The starting design is a nanobody of 117 residues, modelled against a Roadblock/LAMTOR2 domain-containing protein from a Bacillota bacterium. All structures and effects described here come from computation, not from experiment.

Target sequence: MDYKVMLDGTLKKVEGVLTVSFCGVDGLGIANSTYPVLPPNLEIGDAQVATFIVHKRDSLKQIGVEGFVEDITIAGRYVVLIRMVSDDYFVSMICSQLVNIKKARYHLFLLAEQLKREIT

Starting nanobody: DVQLVESGGGVVQPGGSLRLSCVASGYTVSNADSGWYRQAPGKEREKVAHISRSGRTTYADSAKGRFTISRDESKNTVYLQMNSLRPEDTAAYYCRAFVPSRAGPYWGQGTLVTVSS

Structure prediction before any mutation:
Amino acid sequence: MDYKVMLDGTLKKVEGVLTVSFCGVDGLGIANSTYPVLPPNLEIGDAQVATFIVHKRDSLKQIGVEGFVEDITIAGRYVVLIRMVSDDYFVSMICSQLVNIKKARYHLFLLAEQLKREIT
Amino acid sequence: DVQLVESGGGVVQPGGSLRLSCVASGYTVSNADSGWYRQAPGKEREKVAHISRSGRTTYADSAKGRFTISRDESKNTVYLQMNSLRPEDTAAYYCRAFVPSRAGPYWGQGTLVTVSS
């Protein structure tokens, strides 16, 4: 399976999605797809997102909340979406603030489900 | 380039034990997610056991408490220890790996396990 092709397809499904990444929670970037022209200084931060996930899961577990599945972060001009593929892998999107969040979230879910079958 | 070679299958009586081995080449087993699948005649292939890259294991209900998946990095091998074998465990057993740096999952050729009196 060509993961780049899967991510490219997902990127094209939703206007306003700038990056799509498939990554391990240990920071291993497996594949990514980027819009041809990205805003200046925007980077693919797979390792930073992975660190965020690990810390958030640990914090939630300390208050008795397990089963972390997804995160939606609105920060400045961006929306960052995260969806777990398994305990060890995730997919993410960095989107412009004008993105249709519901549509982006849905297509990220579909991508995560396809990749789950590749892992397990 | 990626190869998985299973061994250790054979004929065993009910209640017996077998240990299956899957020797990997072209990647390091600690960098991959690995699993054992089986297919009995006339049935669909089913997952038996899985070990994630981080070492977390999961099992099918039919295997819990009887089978153990493990790996040995020094031999680049994934194992399936099968205890308390039953006739319904009779199947071809396949090793599977998801290797993040490579496209697609990889399968071994399979090893036959027959449990009969």

Numbering runs sequentially along each chain, with no antibody scheme. In the binder's CDR3 loop, Phe98 lies among target Tyr3, Phe22, Tyr89, Glu118 and Ile119, while Pro100 rests against target Ile30 and Tyr89. Binder Arg96 and framework Tyr37 form hydrogen bonds to the backbone at the target's C-terminal end.

CDR2 faces acidic loops. Its Arg53 forms a salt bridge with target Asp26, its Arg56 pairs with target Asp87 and Asp88, and its Ser52 and Ser54 both hydrogen-bond to that same Asp88. From CDR1, Asp33 hydrogen-bonds to target Tyr89, close to the like charge of Asp88.

Each mutant is made from, and compared with, the best design so far, called the parent.

## Gly104Ala in CDR3

How does Gly104Ala affect the predicted favourability of binding? It goes up, and this mutant becomes the parent.

The glycine only grazes target Met1, Tyr3 and Glu118, and the alanine grazes just Tyr3. Elsewhere, binder His50 gains contact with target Thr120 and binder Arg53 with target Asp88, while binder Ser52 and Arg96 give up hydrogen bonds. Alanine restricts the backbone more than glycine does, so the benefit may come from a steadier loop.

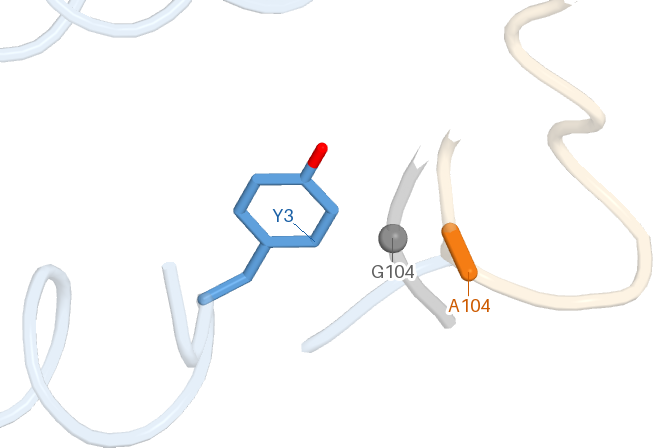
Gly104Ala near target Tyr3, with the old binder laid onto the new pose, the old side chain in gray, the new one in orange and the target in blue. Throughout, dashed lines are the polar contacts of just the one model drawn; the description keeps to bonds found in a majority of the models.

## Arg53Glu in CDR2

Is Arg53Glu predicted to make the binder stick better? No, it makes predicted binding far worse.

The arginine pairs with target Asp26, hydrogen-bonds to the backbone of Asp88 and leans on Asp88 and Tyr89. With glutamate, the binder cannot be placed reliably. A negative charge beside two target aspartates is probably repelled.

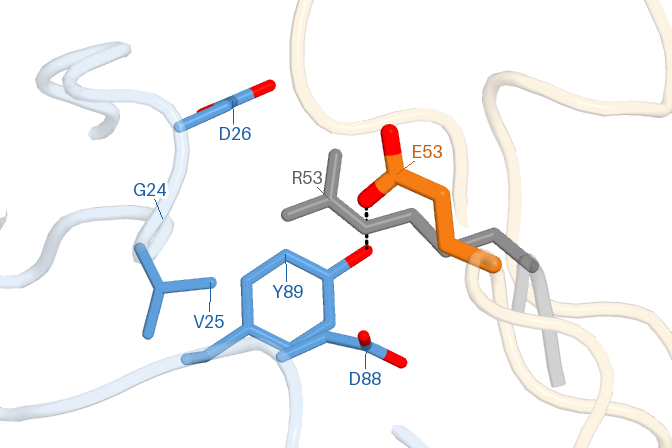
Arg53Glu with target Gly24, Val25, Asp26, Asp88 and Tyr89.

## Arg53Leu in CDR2

Does the Arg53Leu mutant retain, exceed or fall short of the parent's predicted binding? It roughly retains it, and the parent stays.

Leucine keeps only the packing against target Asp88, while the backbone of binder Ser54 gains a hydrogen bond to that residue. The salt bridge to target Asp26 therefore seems dispensable when a sizeable aliphatic side chain fills the space.

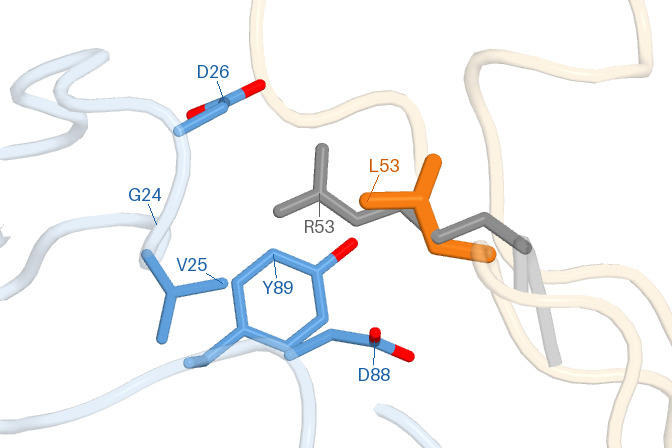
Arg53Leu beside target Asp26, Asp88 and Tyr89.

## Pro100Asp in CDR3

What happens to the computed favourability of binding with Pro100Asp? It drops steeply.

The proline ring lies against target Ile30 and Tyr89, whereas the mutant yields no dependable complex. Aspartate removes the ring and brings a charge to a largely nonpolar surface, where shedding its water is likely to be costly.

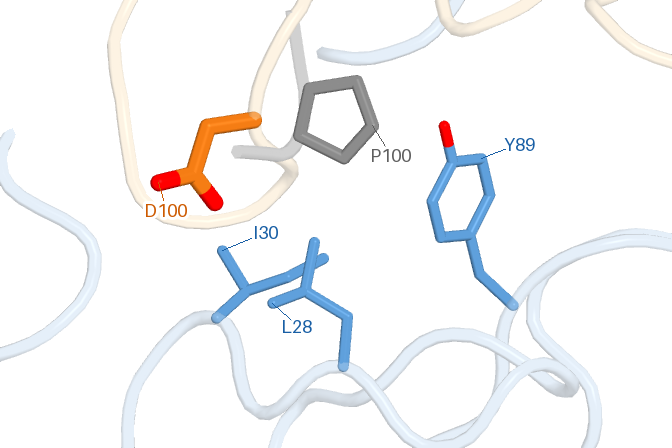
Pro100Asp laid onto the parent's pose, with target Leu28, Ile30 and Tyr89.

## Arg53Gly in CDR2

Would you expect Arg53Gly to tighten the binder's hold? No, modelled binding is much worse.

Glycine has no side chain to replace the arginine's contacts with target Asp26, Asp88 and Tyr89, and the binder's placement becomes uncertain. Since uncharged leucine is tolerated, lost bulk or added flexibility is a likelier cause than lost charge.

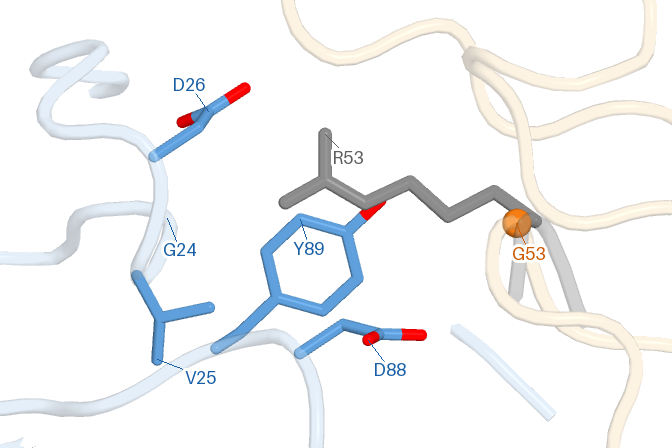
Arg53Gly facing target Asp26, Asp88 and Tyr89.

## Pro105Ile in CDR3

Does Pro105Ile match, exceed or fall short of the parent in predicted binding? It exceeds it by a wide margin, and the parent now carries Gly104Ala + Pro105Ile.

Proline brushes target Tyr3, and isoleucine brushes both Tyr3 and Glu118. In the binder's framework, Lys47 gains a hydrogen bond to the backbone of target Thr120. These small differences hardly explain so large a gain, though removing the proline may let CDR3 settle more comfortably.

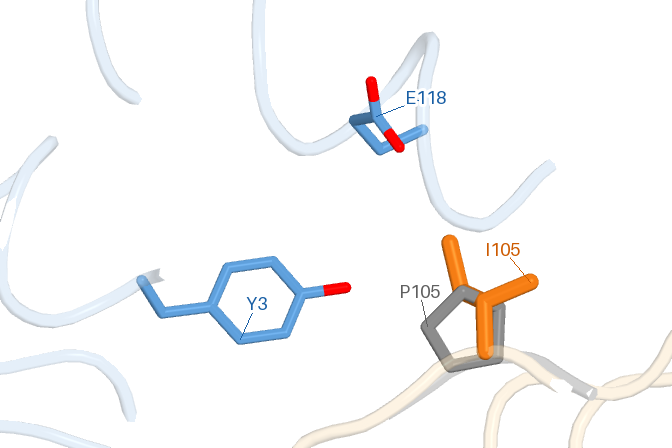
Pro105Ile with target Tyr3 and Glu118.

## Ser54Tyr in CDR2

How is the modelled favourability of binding affected by Ser54Tyr? It goes down sharply.

Serine's hydrogen bond to target Asp88 gives way to simple packing by the tyrosine. Binder Arg53 also loses its bond to the Asp88 backbone, and binder Pro100 loses the contact it makes with target Leu28 in this parent. A small hydroxyl side chain appears to suit the carboxylate, while a large ring may nudge the loops out of place.

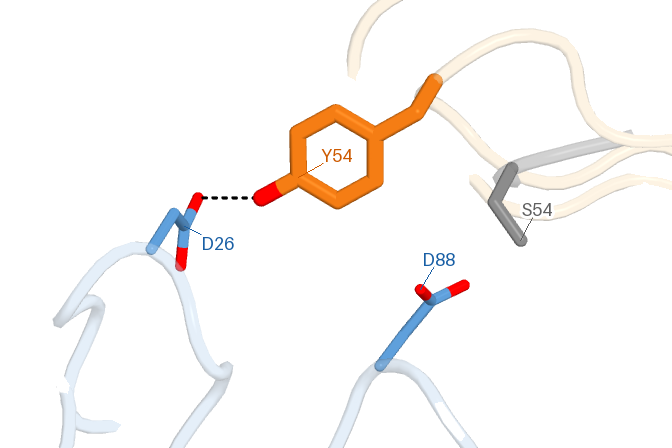
Ser54Tyr near target Asp26 and Asp88.

## Ser52Leu in CDR2

Does Ser52Leu make the binder stick better in the model? No, predicted binding is far weaker.

Serine scarcely reaches target Asp88, but leucine presses against target Asp26 and the binder shifts. Its Lys47 and His50 leave target Thr120 and form a salt bridge and a hydrogen bond, respectively, with Asp88. The serine may be valuable mainly for being small, and the new contacts apparently cannot pay for the displacement.

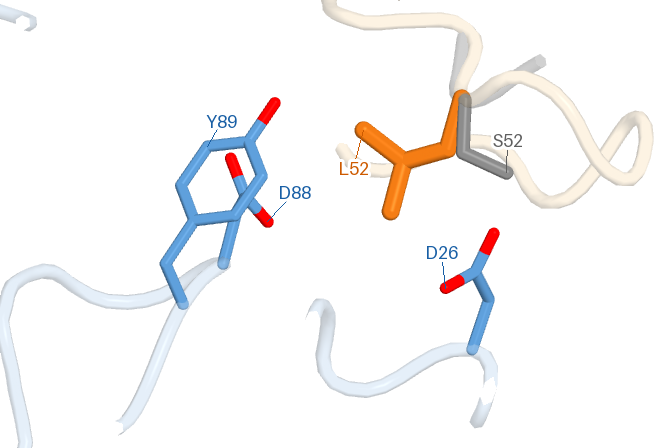
Ser52Leu with target Asp26, Asp88 and Tyr89, the old binder laid onto the new pose.

## Arg96Glu in CDR3

Does the Arg96Glu mutant keep, surpass or fall short of the parent's computed binding? It falls short.

Arginine donates a hydrogen bond to the backbone of target Glu118, which the new glutamate only skims. A carboxylate cannot donate that bond, and its charge probably sits poorly near an acidic target residue.

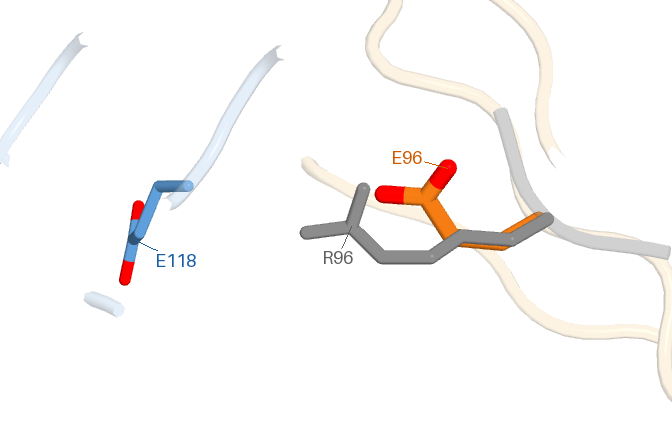
Arg96Glu beside target Glu118.

## Arg56Thr in CDR2

What does Arg56Thr do to the predicted favourability of binding? It leaves it essentially unaffected, and the change is not carried forward.

Arginine lies against target Asp87 and forms a salt bridge with it, while threonine makes no lasting contact. Salt bridges often earn little more than they cost in lost hydration, which may be the case here.

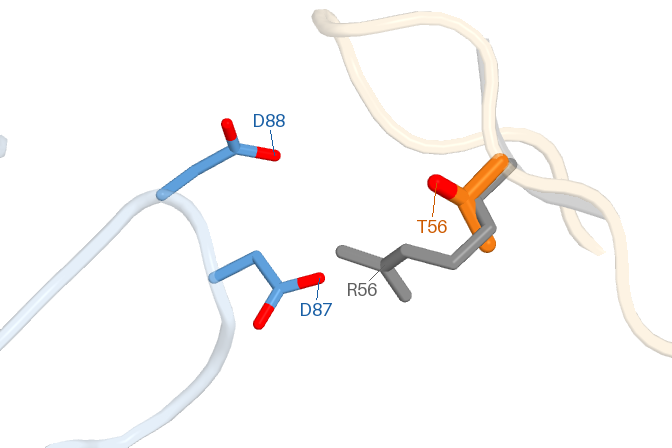
Arg56Thr near target Asp87 and Asp88.

## Arg53Asn in CDR2

Is Arg53Asn expected to improve the binder's grip? No, it makes predicted binding worse.

Asparagine preserves the parent's packing against target Asp88 and its hydrogen bond to Tyr89, but loses the Asp26 salt bridge, the Asp88 backbone bond and the packing against Tyr89. Binder Ser54 and Arg96 gain hydrogen bonds, while binder Pro100 parts from target Leu28. Alongside leucine and glycine, this suggests that the position needs more aliphatic bulk than asparagine offers.

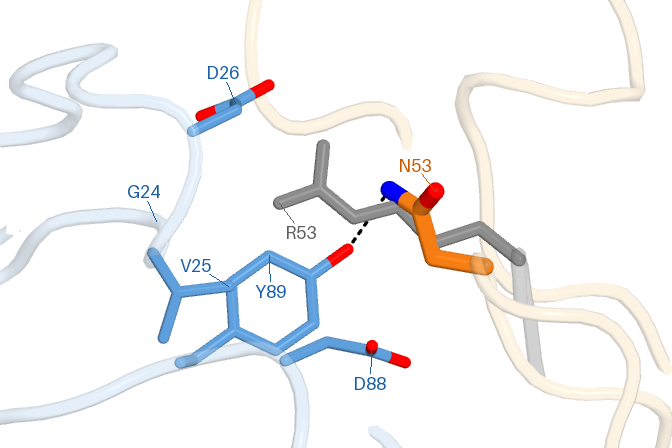
Arg53Asn among target Asp26, Asp88 and Tyr89.

## Phe98Lys in CDR3

Does Phe98Lys retain, exceed or fall short of the parent's modelled binding? It falls far short.

In the parent, the phenyl ring nestles among target Tyr3, Phe22, Ile30, Tyr89 and Ile119. With lysine, no convincing bound arrangement emerges. This aromatic and aliphatic pocket presumably suits a flat, nonpolar ring much better than a flexible, charged chain.

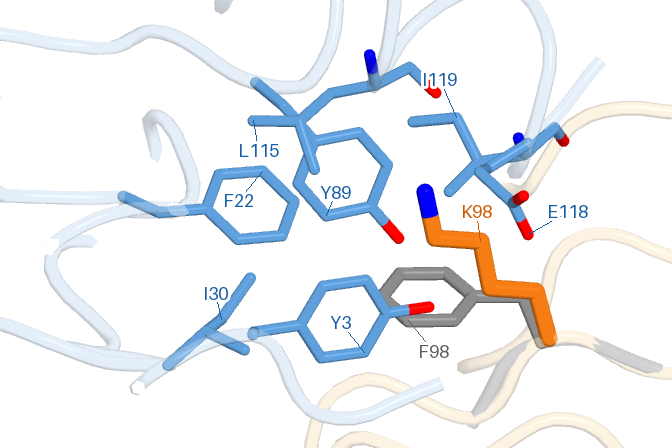
Phe98Lys laid onto the parent's pose, with target Tyr3, Phe22, Ile30, Tyr89 and Ile119.

## Asp33Gln in CDR1

How does the computed favourability of binding respond to Asp33Gln? It goes down a long way.

Removing a negative charge near target Asp88 might look helpful, but the aspartate also touches and hydrogen-bonds to target Tyr89. With glutamine, the binder has no well-defined position. The short side chain's fit against Tyr89 seems to outweigh any repulsion.

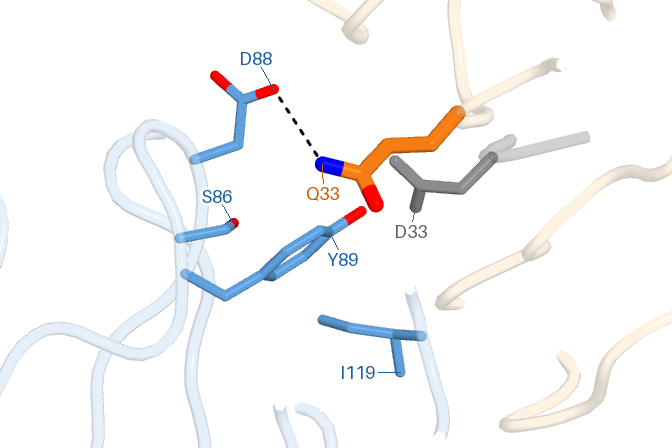
Asp33Gln with target Ser86, Asp88, Tyr89 and Ile119.

## Pro100Met in CDR3

Is the binder predicted to hold on better with Pro100Met? No, its computed binding is much worse.

Methionine meets target Leu28, Ile30 and Tyr89 just as proline does, so the contacts do not explain the loss. One possibility is that proline's ring holds the loop in a shape that a flexible side chain cannot maintain.

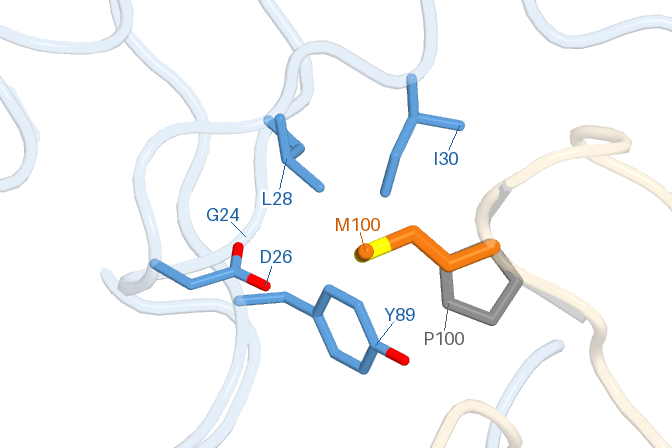
Pro100Met with target Gly24, Asp26, Leu28, Ile30 and Tyr89.

## Arg96Gly in CDR3

Does Arg96Gly equal, beat or trail the parent in predicted binding? It trails far behind.

Glycine removes the side chain that bonds to the backbone of target Glu118, and the complex can no longer be modelled with confidence. Glutamate also loses that bond but does less harm, so glycine may additionally loosen the base of CDR3.

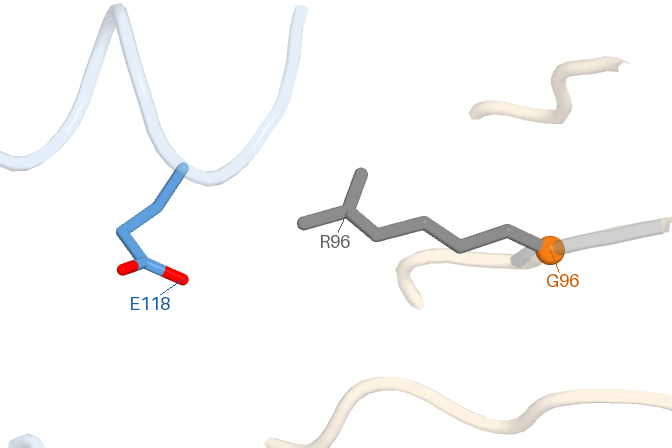
Arg96Gly laid onto the parent's pose, near target Glu118.

## Ser101Phe in CDR3

How does Ser101Phe alter the expected favourability of binding? It stays about the same, and the parent is kept.

Both side chains make only glancing contact with target Leu28, so the ring seems to find little to bury itself against. Binder Arg53 loses its hydrogen bond to target Tyr89 and binder Pro100 its contact with Leu28, without a clear net cost.

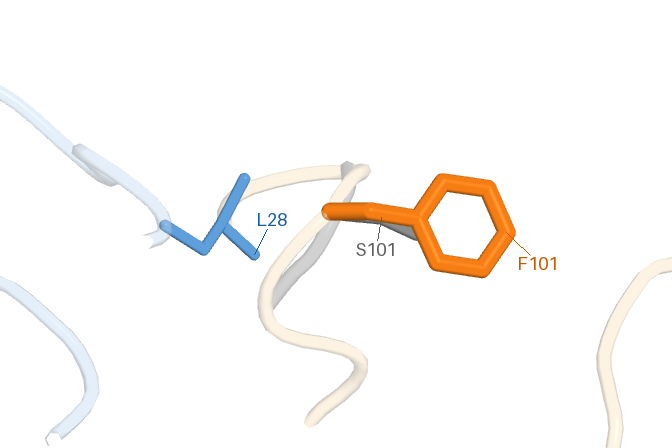
Ser101Phe beside target Leu28.

## Pro100Val in CDR3

Does Pro100Val help the modelled binder stick? No, it makes predicted binding far worse.

Valine keeps proline's contacts with target Leu28, Ile30 and Tyr89, although binder Arg53 loses its bond to the backbone of target Asp88. Even a nonpolar residue of similar size fares badly, as aspartate and methionine do, which points to proline's backbone constraint as the likely requirement.

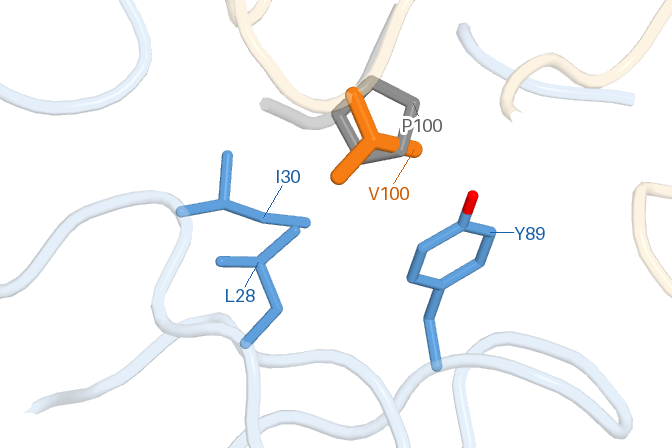
Pro100Val against target Leu28, Ile30 and Tyr89.

## Ser101Pro in CDR3

Does the Ser101Pro mutant retain, exceed or fall short of the parent's expected binding? It falls short.

The new proline rests on target Leu28, which serine hardly reaches, but binder Pro100 loses its own contact there. Ser101Phe loses that contact without penalty, so the harm more plausibly comes from consecutive prolines bending the loop unfavourably.

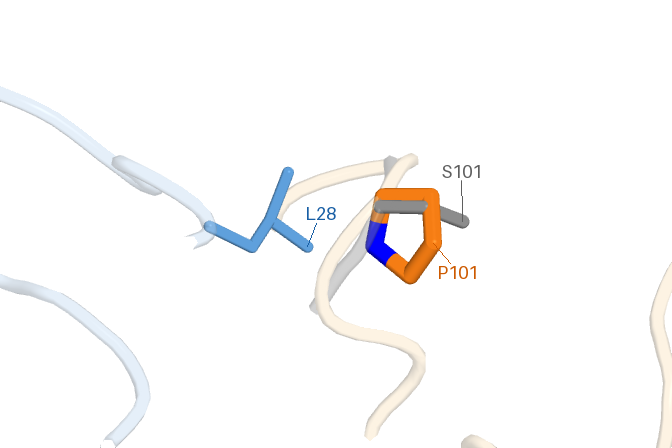
Ser101Pro next to target Leu28.

## Asp33Ile in CDR1

Which way does Asp33Ile move the predicted favourability of binding? It sends it steeply down.

Isoleucine's side chain cannot reproduce the aspartate's hydrogen bond to target Tyr89, and no trustworthy complex results. As with glutamine, relief from the like charge of target Asp88 seems too little to make up for losing aspartate's particular fit.

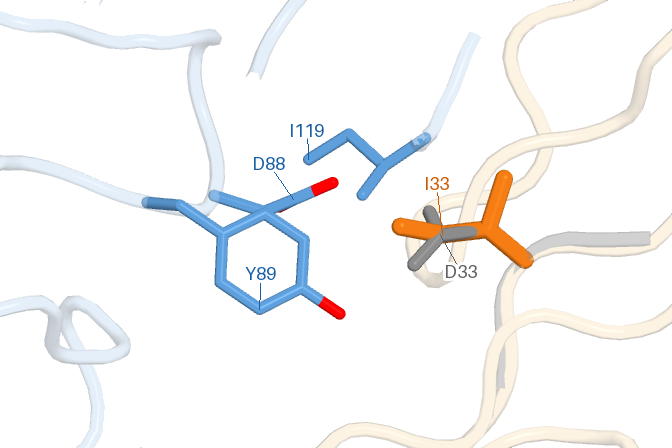
Asp33Ile laid onto the parent's pose, with target Asp88, Tyr89 and Ile119.

## The resulting design and the target's preferences

The best design is Gly104Ala + Pro105Ile. It is predicted to bind far better than the starting nanobody, with moderate confidence in the modelled interface.

Final sequence: DVQLVESGGGVVQPGGSLRLSCVASGYTVSNADSGWYRQAPGKEREKVAHISRSGRTTYADSAKGRFTISRDESKNTVYLQMNSLRPEDTAAYYCRAFVPSRAAIYWGQGTLVTVSS

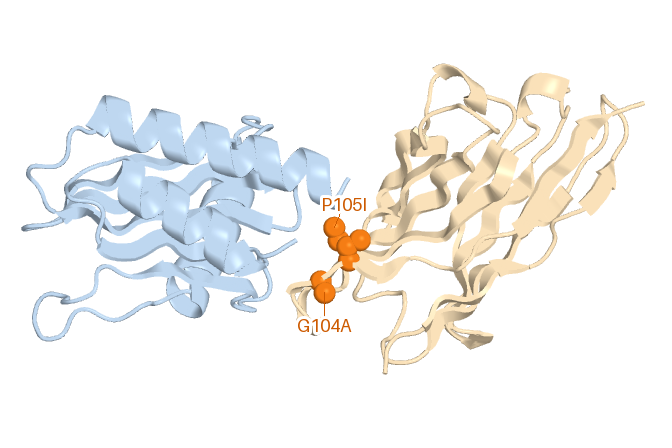
The whole final complex, with the target in pale blue, the binder in pale orange and the side chains of Gly104Ala + Pro105Ile as orange spheres.

The predictions favour a binder that surrounds target Tyr89 with Asp33, Arg53, Phe98 and Pro100. They favour a nonpolar ring over lysine at binder position 98, proline over even other nonpolar residues tried at 100, and aspartate at 33 despite its acidic neighbour. Position 53 appears to need aliphatic bulk, from arginine or leucine, more than a positive charge.

Around this core, the models prefer small serines at binder positions 52 and 54, facing target Asp88, and an arginine at 96 that reaches the backbone of target Glu118. Binder position 56 tolerates threonine, and 101 accepts phenylalanine but suffers with proline. The predicted gains come from alanine at 104 and isoleucine at 105, which touch the target only lightly and may act through loop shape.

The changes to avoid, according to these predictions, are new charges against the target's nonpolar patch, acid or glycine at binder positions 53 and 96, and bulky residues at 52 and 54.